The target is a resolvase/invertase-type recombinase catalytic domain-containing protein from Nocardia cyriacigeorgica.

Target sequence: MKAVVYLNKSCCAKRRAGFEMEARAFAARRGYSVARTVIESDSDVLPWLLVKVQQLEVSAIVTPSLDHLAHRAQDVLARCDLLVVHPAGYLPRGTRLALLHPGGDA

Starting nanobody sequence: DVQLVESGGGLVQAGGSLRLSCAASGFTFSSDFMYWGRQAPGKGREWVSGIANDGTNKAYASSVKGRFTISRDNAKNTLYLQMNNLKPEDTALYYCARDEGLSPDFEYWGQGTQVTVSS

Co-folded model of the target and the binder:
Amino acid sequence: MKAVVYLNKSCCAKRRAGFEMEARAFAARRGYSVARTVIESDSDVLPWLLVKVQQLEVSAIVTPSLDHLAHRAQDVLARCDLLVVHPAGYLPRGTRLALLHPGGDA
Amino acid sequence: DVQLVESGGGLVQAGGSLRLSCAASGFTFSSDFMYWGRQAPGKGREWVSGIANDGTNKAYASSVKGRFTISRDNAKNTLYLQMNNLKPEDTALYYCARDEGLSPDFEYWGQGTQVTVSS
Repeated sequence: MKAVVYLNKSCCAKRRAGFEMEARAFAARRGYSVARTVIESDSDVLPWLLVKVQQLEVSAIVTPSLDHLAHRAQDVLARCDLLVVHPAGYLPRGTRLALLHPGGDA
Repeated sequence: DVQLVESGGGLVQAGGSLRLSCAASGFTFSSDFMYWGRQAPGKGREWVSGIANDGTNKAYASSVKGRFTISRDNAKNTLYLQMNNLKPEDTALYYCARDEGLSPDFEYWGQGTQVTVSS
């Protein structure tokens, strides 16, 4: 199964290499082959990555924590599985996140 | 030799429309993901929109979603950007680029086409 490690540079400070190494090891222990690491800054490029993930049949995105995805974790789950290193977790594609009470706004 | 030639820029009033074209040569256009980027004076480069190799999946920056439409014609080796309801903040040099999927780096290959939106 193929995965992409995703890091947001604004969440890394001086720890980018450590986050990448940890995420790669986390994915490898779960049987994923990491095709590449994508490191983004303040750009709006995650939607573009998700087009490539879908078209190239990538099984999962791996990220050090949900903070790296900002408000877009649900967009990831619409396309593939999500592996989170801290706290350790596996979220299958299609999982609905209960981070905010969507019914509370209805 | 890979060549990307952008055209269709110009001066337009706010609320107006422009259609950008990118003529591609020197590679198998239909095998590559393509995107539009832009750079305003004094600002960093901004990814605007991208399209899958077969045209089926598209993505847009939040600032342009609903106003811009990316498309491609693989028979003509041409990438397009339809820009509607243009705003002064859309003023920038627009360029197209190829993306070889998960492995290659982002590259800017064209010289770009200037879009200037007056208020």

All structures and binding outcomes here are computed predictions, with no measurements behind them.

## Candidate 1: A59Y

The substitution A59Y, in the binder's CDR2 (numbered sequentially along the chain), ranks far lower than the starting design, which serves as the baseline. A59 rests against target P47 and W48, whereas the tyrosine variant has no reliably predicted binding position. Alanine's side chain is just a methyl group, so a likely reading is that these target rings sit too close to admit anything much larger.

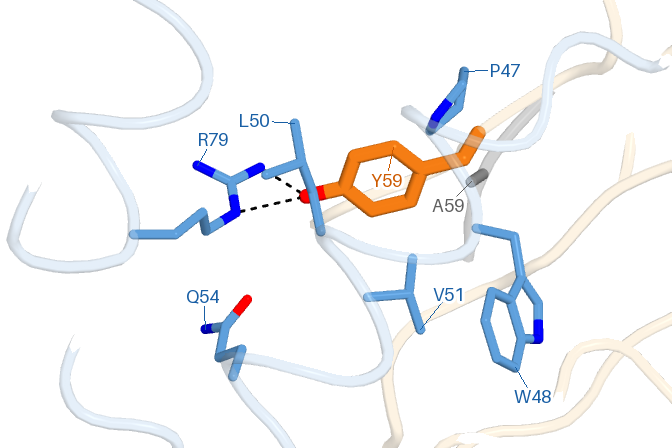
A59Y is shown with the old side chain in gray, the new one in orange, and target P47, W48, L50, V51, Q54 and R79 in blue. Here and below, any dashes link polar atoms that lie close in one sampled model; the text follows the consensus of the predictions, so the two can differ.

## Candidate 2: N57F

With N57F, also in CDR2, predicted affinity falls sharply. N57 lies against target V51 and hydrogen-bonds to target Q54 and Q55; with phenylalanine, the arrangement of the complex becomes uncertain. A hydrophobic ring might seem a good partner for valine, but it is probably too bulky for this partly polar spot.

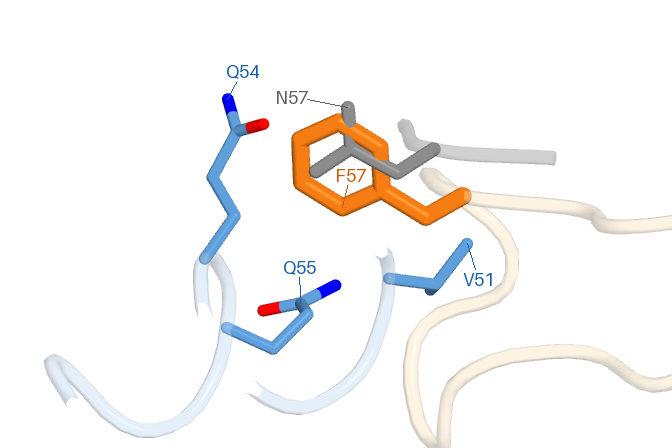
N57F is shown beside target V51, Q54 and Q55.

## Candidate 3: F33G

F33G, in CDR1, ranks much worse than the baseline. F33 nestles among W48, K52, Q55 and L56 on a target helix, and the glycine variant cannot be placed with confidence. Removing the side chain presumably leaves this patch unfilled and may also loosen the binder's backbone.

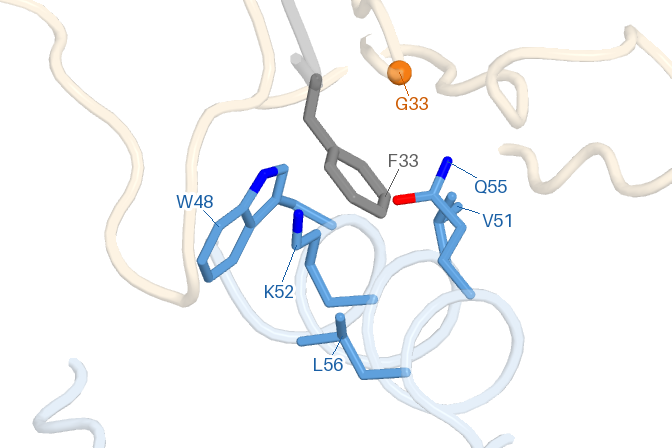
F33G is shown with target W48, V51, K52, Q55 and L56.

## Candidate 4: F33Y

At the same position, F33Y is expected to hurt binding greatly. Phenylalanine's packing against the target helix gives way to an uncertain complex. Tyrosine adds only a hydroxyl, which suggests that the site has little tolerance for extra length or polarity. Burying a hydroxyl is costly unless it finds a hydrogen-bond partner.

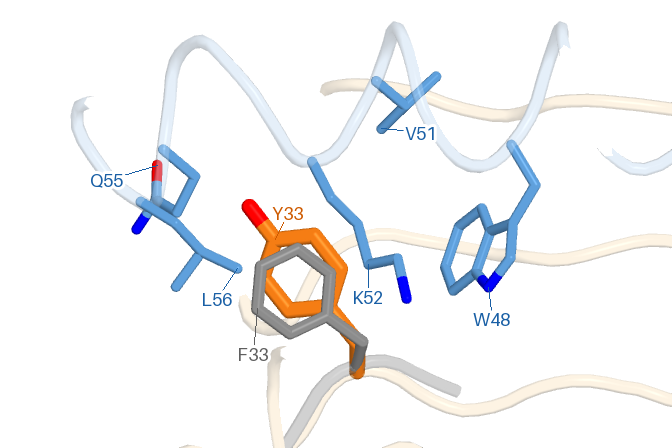
F33Y appears against target W48, V51, K52, Q55 and L56.

## Candidate 5: G50V

The CDR2 substitution G50V ranks far below the baseline. G50 only grazes target W48, and no dependable binding geometry emerges for valine. A glycine with little contact can still matter: it may leave room for a neighbouring side chain, room that a branched valine would take away.

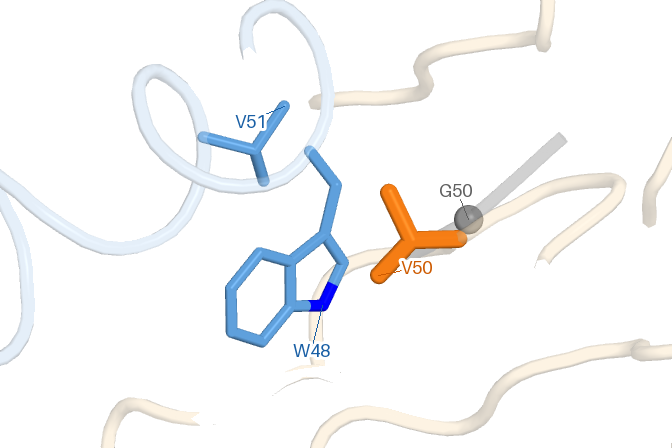
G50V is shown near target W48 and V51.

## Candidate 6: F33Q

Predicted affinity falls steeply with F33Q in CDR1. Where phenylalanine meets target W48, K52, Q55 and L56, glutamine yields no trustworthy arrangement. It has reasonable length but ends in a polar amide. Together with the glycine and tyrosine results, this suggests that position 33 needs a nonpolar side chain of suitable size.

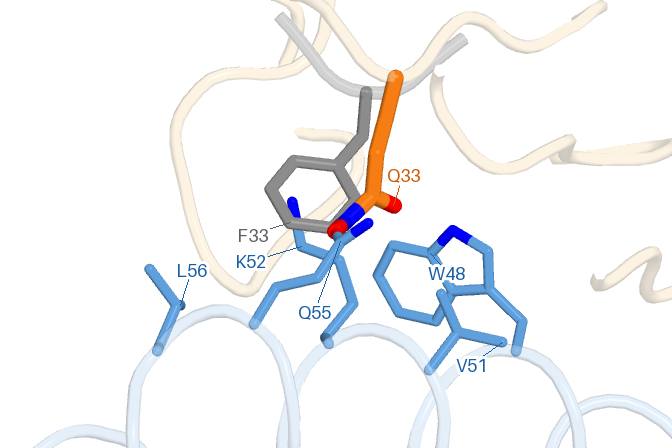
F33Q is drawn among target W48, V51, K52, Q55 and L56.

## Candidate 7: A59N

Back in CDR2, A59N ranks far worse. Alanine's contact with target P47 and W48 is replaced by a prediction too uncertain to interpret. Asparagine is much smaller than tyrosine, so even a modest gain in bulk, or the polarity that both replacements bring, seems unwelcome beside these rings.

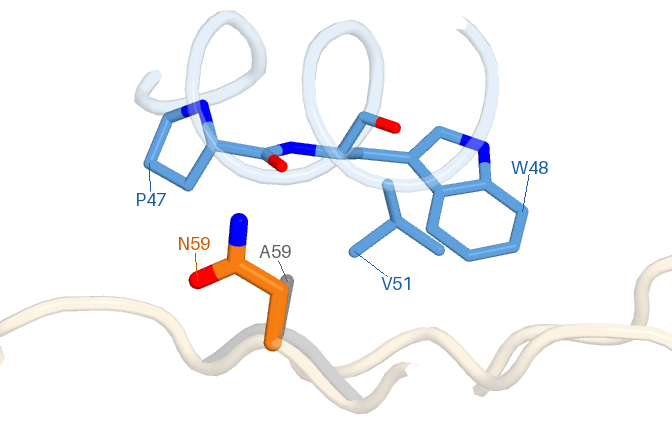
A59N is laid onto the baseline's pose beside target P47, W48 and V51.

## Candidate 8: D54L

D54L, in CDR2, brings a large fall in predicted affinity. D54 hydrogen-bonds to target Q55, while the leucine variant has no convincing placement. Leucine's side chain cannot make that bond, but the bond need not be the cause. Aspartate often supports tight turns, and a hydrophobic replacement could disturb the loop itself.

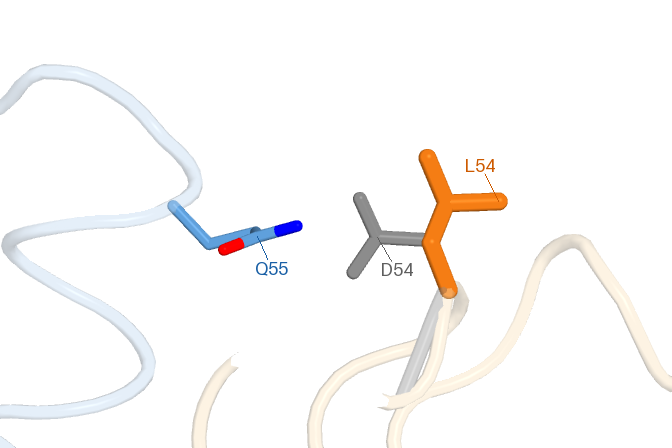
D54L is overlaid on the baseline's pose near target Q55.

## Candidate 9: G50L/D54Q/P104Y/F106D

Spanning CDR2 and CDR3, G50L/D54Q/P104Y/F106D ranks much lower than the baseline. Beforehand, G50 brushes target W48, D54 bonds to target Q55, P104 skims target R36, and F106 has no lasting target contact. Afterwards, the binder's position is unresolved. Crowding at position 50 or a reshaped CDR3 is plausible, but no single substitution can be blamed.

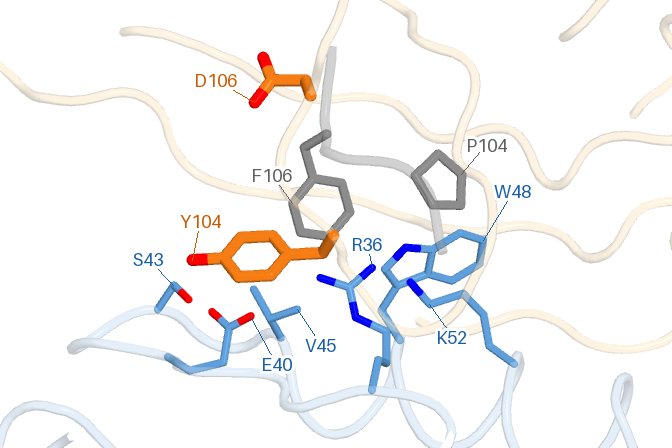
P104Y and F106D are laid onto the baseline's pose with target R36, E40, S43, V45, W48 and K52.

## Candidate 10: S103T

The CDR3 substitution S103T is expected to hurt binding severely. S103 makes only glancing contact with target R36, yet the threonine variant cannot be positioned reliably. Threonine keeps the hydroxyl and adds a methyl group, and the contacts do not explain so large an effect.

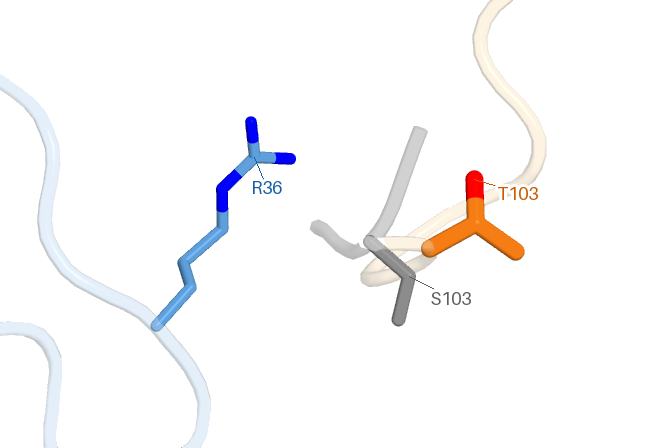
S103T is shown next to target R36.

## Candidate 11: N53P/N57S/S103D/D105S

N53P/N57S/S103D/D105S, across CDR2 and CDR3, ranks about level with the baseline, which remains the starting design. P53 loses asparagine's hydrogen bond to target Q55. S57 still touches target V51 but gives up the bonds to target Q54 and Q55, and binder D54 also lets go of Q55. In CDR3, D103 lightly brushes target K52 as well as R36, while position 105 still has no steady partner.

These CDR2 hydrogen bonds therefore look dispensable, unless another substitution compensates. That makes bulk or loop shape a likelier explanation for N57F and D54L than lost bonds alone.

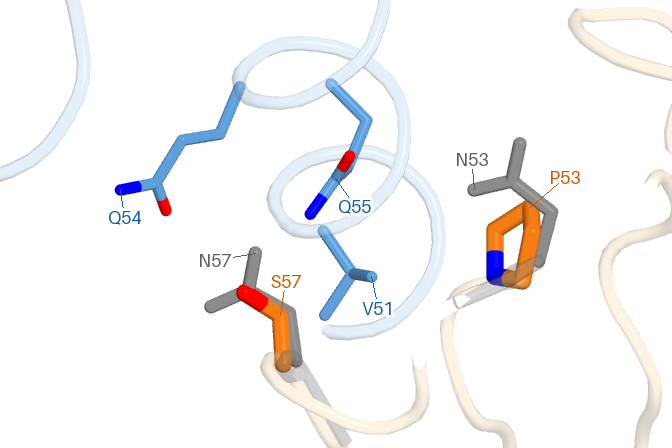
N57S and N53P are shown with target V51, Q54 and Q55.

## Candidate 12: F33L

F33L, in CDR1, ranks higher and becomes the baseline. Leucine meets the same target residues as phenylalanine: W48, K52, Q55 and L56. It stays nonpolar but is smaller, which may let the neighbouring loops settle more comfortably against the helix.

Contacts around target Q55 do shift. Binder S31 and N53 gain backbone hydrogen bonds with it, and N53 now rests against it. The earlier side-chain bonds from binder N53 and D54 disappear, as does the packing from binder A52.

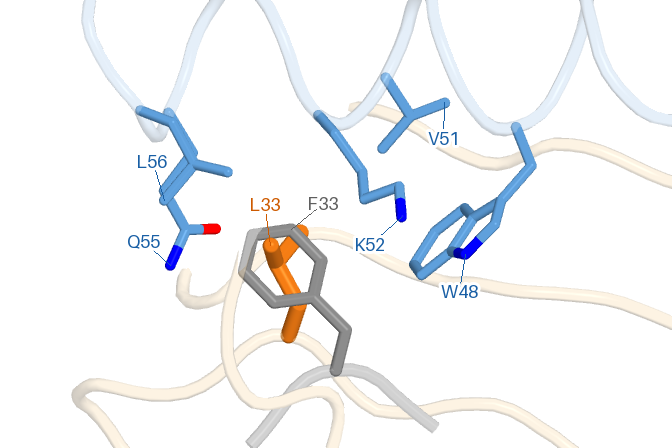
F33L is shown among target W48, V51, K52, Q55 and L56.

## Candidate 13: S31D/N53S/L102F/S103D

Added to the F33L baseline, S31D/N53S/L102F/S103D alters all three CDRs and raises predicted affinity, so the whole set carries forward. D31 and S53 keep their backbone hydrogen bonds with target Q55, and S53 trades asparagine's packing for a side-chain bond to it.

In this baseline, L102 touches target R36, L56 and V58. F102 keeps these and also reaches target K2, V4 and A35, a surface whose aliphatic groups should suit a broad ring. D103 just reaches target R36, where S103 had no steady contact. The wider packing is an attractive explanation, but this candidate cannot separate the contributions.

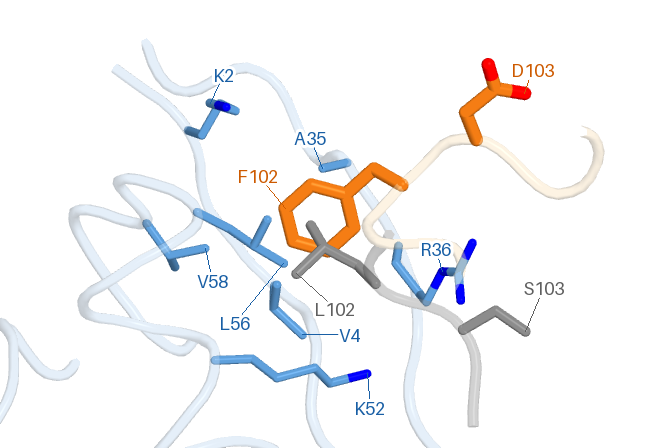
L102F and S103D are shown with target K2, V4, A35, R36, K52, L56 and V58.

## Candidate 14: D99N

D99N, in CDR3, ranks far worse than the new baseline. D99 forms a salt bridge with target K52 and both touches and hydrogen-bonds to target W48. N99 retains only a faint contact with K52. Binder E100 also loses its packing and salt bridge with target R36, and binder G101 its backbone bond to that arginine. Since asparagine is nearly the same size as aspartate, the negative charge probably anchors this stretch of the loop.

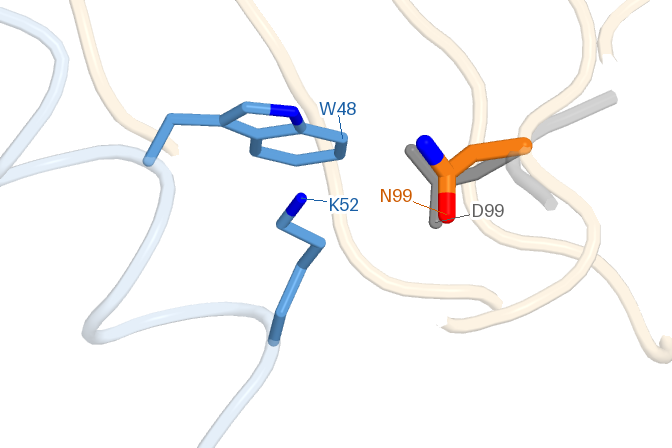
D99N is drawn beside target W48 and K52.

## Candidate 15: Y35W

Y35W, in CDR1, is expected to help binding and joins the baseline. Both tyrosine and tryptophan lie against target W48, and binder framework residue W47 now regains packing with target D44. The larger indole ring may cover the target's tryptophan more fully, although the unchanged partner at position 35 leaves that an inference.

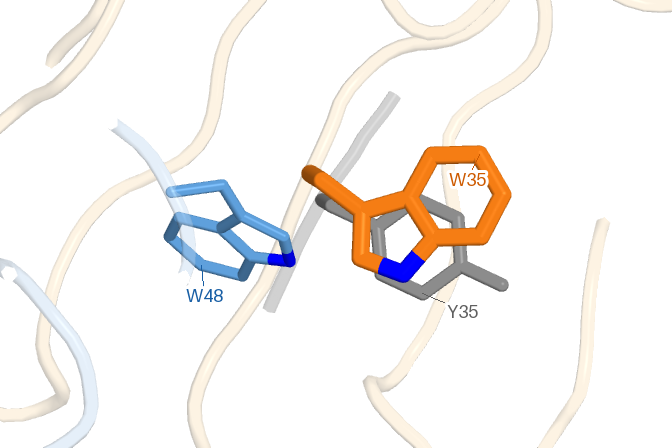
Y35W is shown against target W48.

## Candidate 16: F102G

With F102G in CDR3, predicted affinity falls a long way. F102 spreads across target K2, V4, A35, R36, L56 and V58, whereas glycine offers only a backbone hydrogen bond to R36. The salt bridge from binder E100 to R36 also disappears. The new bond apparently cannot make up for the surface that the ring buried.

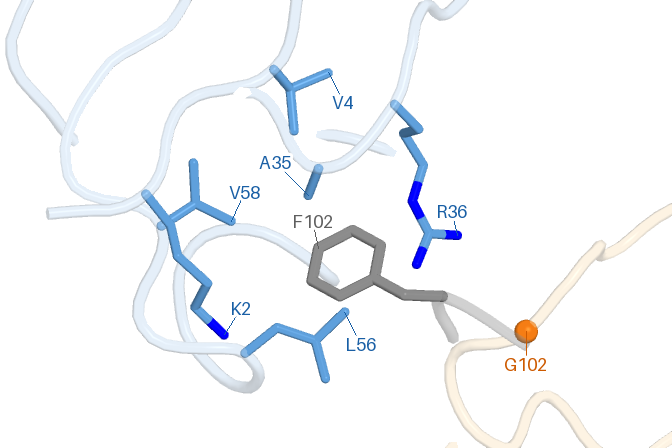
F102G is shown with target K2, V4, A35, R36, L56 and V58.

## Candidate 17: F102V

At the same position, F102V ranks much lower than the baseline. Valine still touches target R36 and L56 and adds a backbone bond to R36, but it misses target K2, V4, A35 and V58. Binder E100 again loses its salt bridge, while binder N57 regains a hydrogen bond to target Q54. Being hydrophobic seems insufficient here, as the side chain also needs reach.

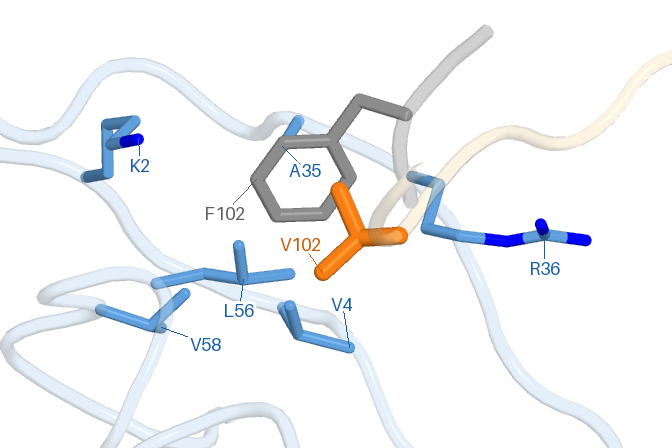
F102V appears beside target K2, V4, A35, R36, L56 and V58.

## The final design and what the target favors

The best design is candidate 15, which carries S31D/F33L/Y35W/N53S/L102F/S103D. It ranks far higher than the starting design, and its interface is predicted with confidence.

Final sequence: DVQLVESGGGLVQAGGSLRLSCAASGFTFSDDLMWWGRQAPGKGREWVSGIASDGTNKAYASSVKGRFTISRDNAKNTLYLQMNNLKPEDTALYYCARDEGFDPDFEYWGQGTQVTVSS

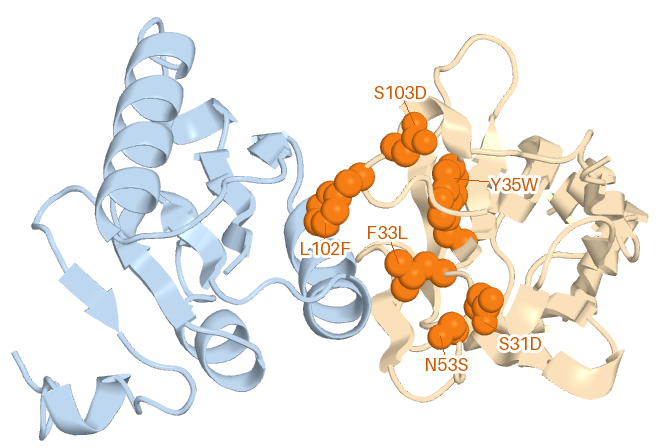
The final complex is shown with the target in pale blue, the binder in pale orange, and side chains that differ from the start as orange spheres.

The predictions favor a binder that fits closely around the target helix bearing W48, K52, Q55 and L56. Of the residues tried, nonpolar leucine does best at binder position 33, and tryptophan improves on tyrosine at 35. Binder G50 and A59 are best kept small beside target W48, and position 99 calls for aspartate's negative charge opposite target K52. Framework residues W47 and S62 also meet the target at D44, though neither is varied.

On the adjoining patch around target V4, R36 and V58, the predictions favor a large hydrophobic side chain at binder position 102, with phenylalanine well ahead of valine or glycine. Binder E100 and G101 hold target R36 alongside it. Target Q55 is met by backbone hydrogen bonds at binder positions 31 and 53, while individual CDR2 side-chain bonds appear more negotiable.

The changes predicted to hurt, and so worth avoiding, are added bulk at binder positions 50, 57 and 59, glycine or a polar group at 33, leucine at 54, loss of charge at 99, and a small residue at 102. Threonine at 103 is also disfavored, for reasons the contacts leave open.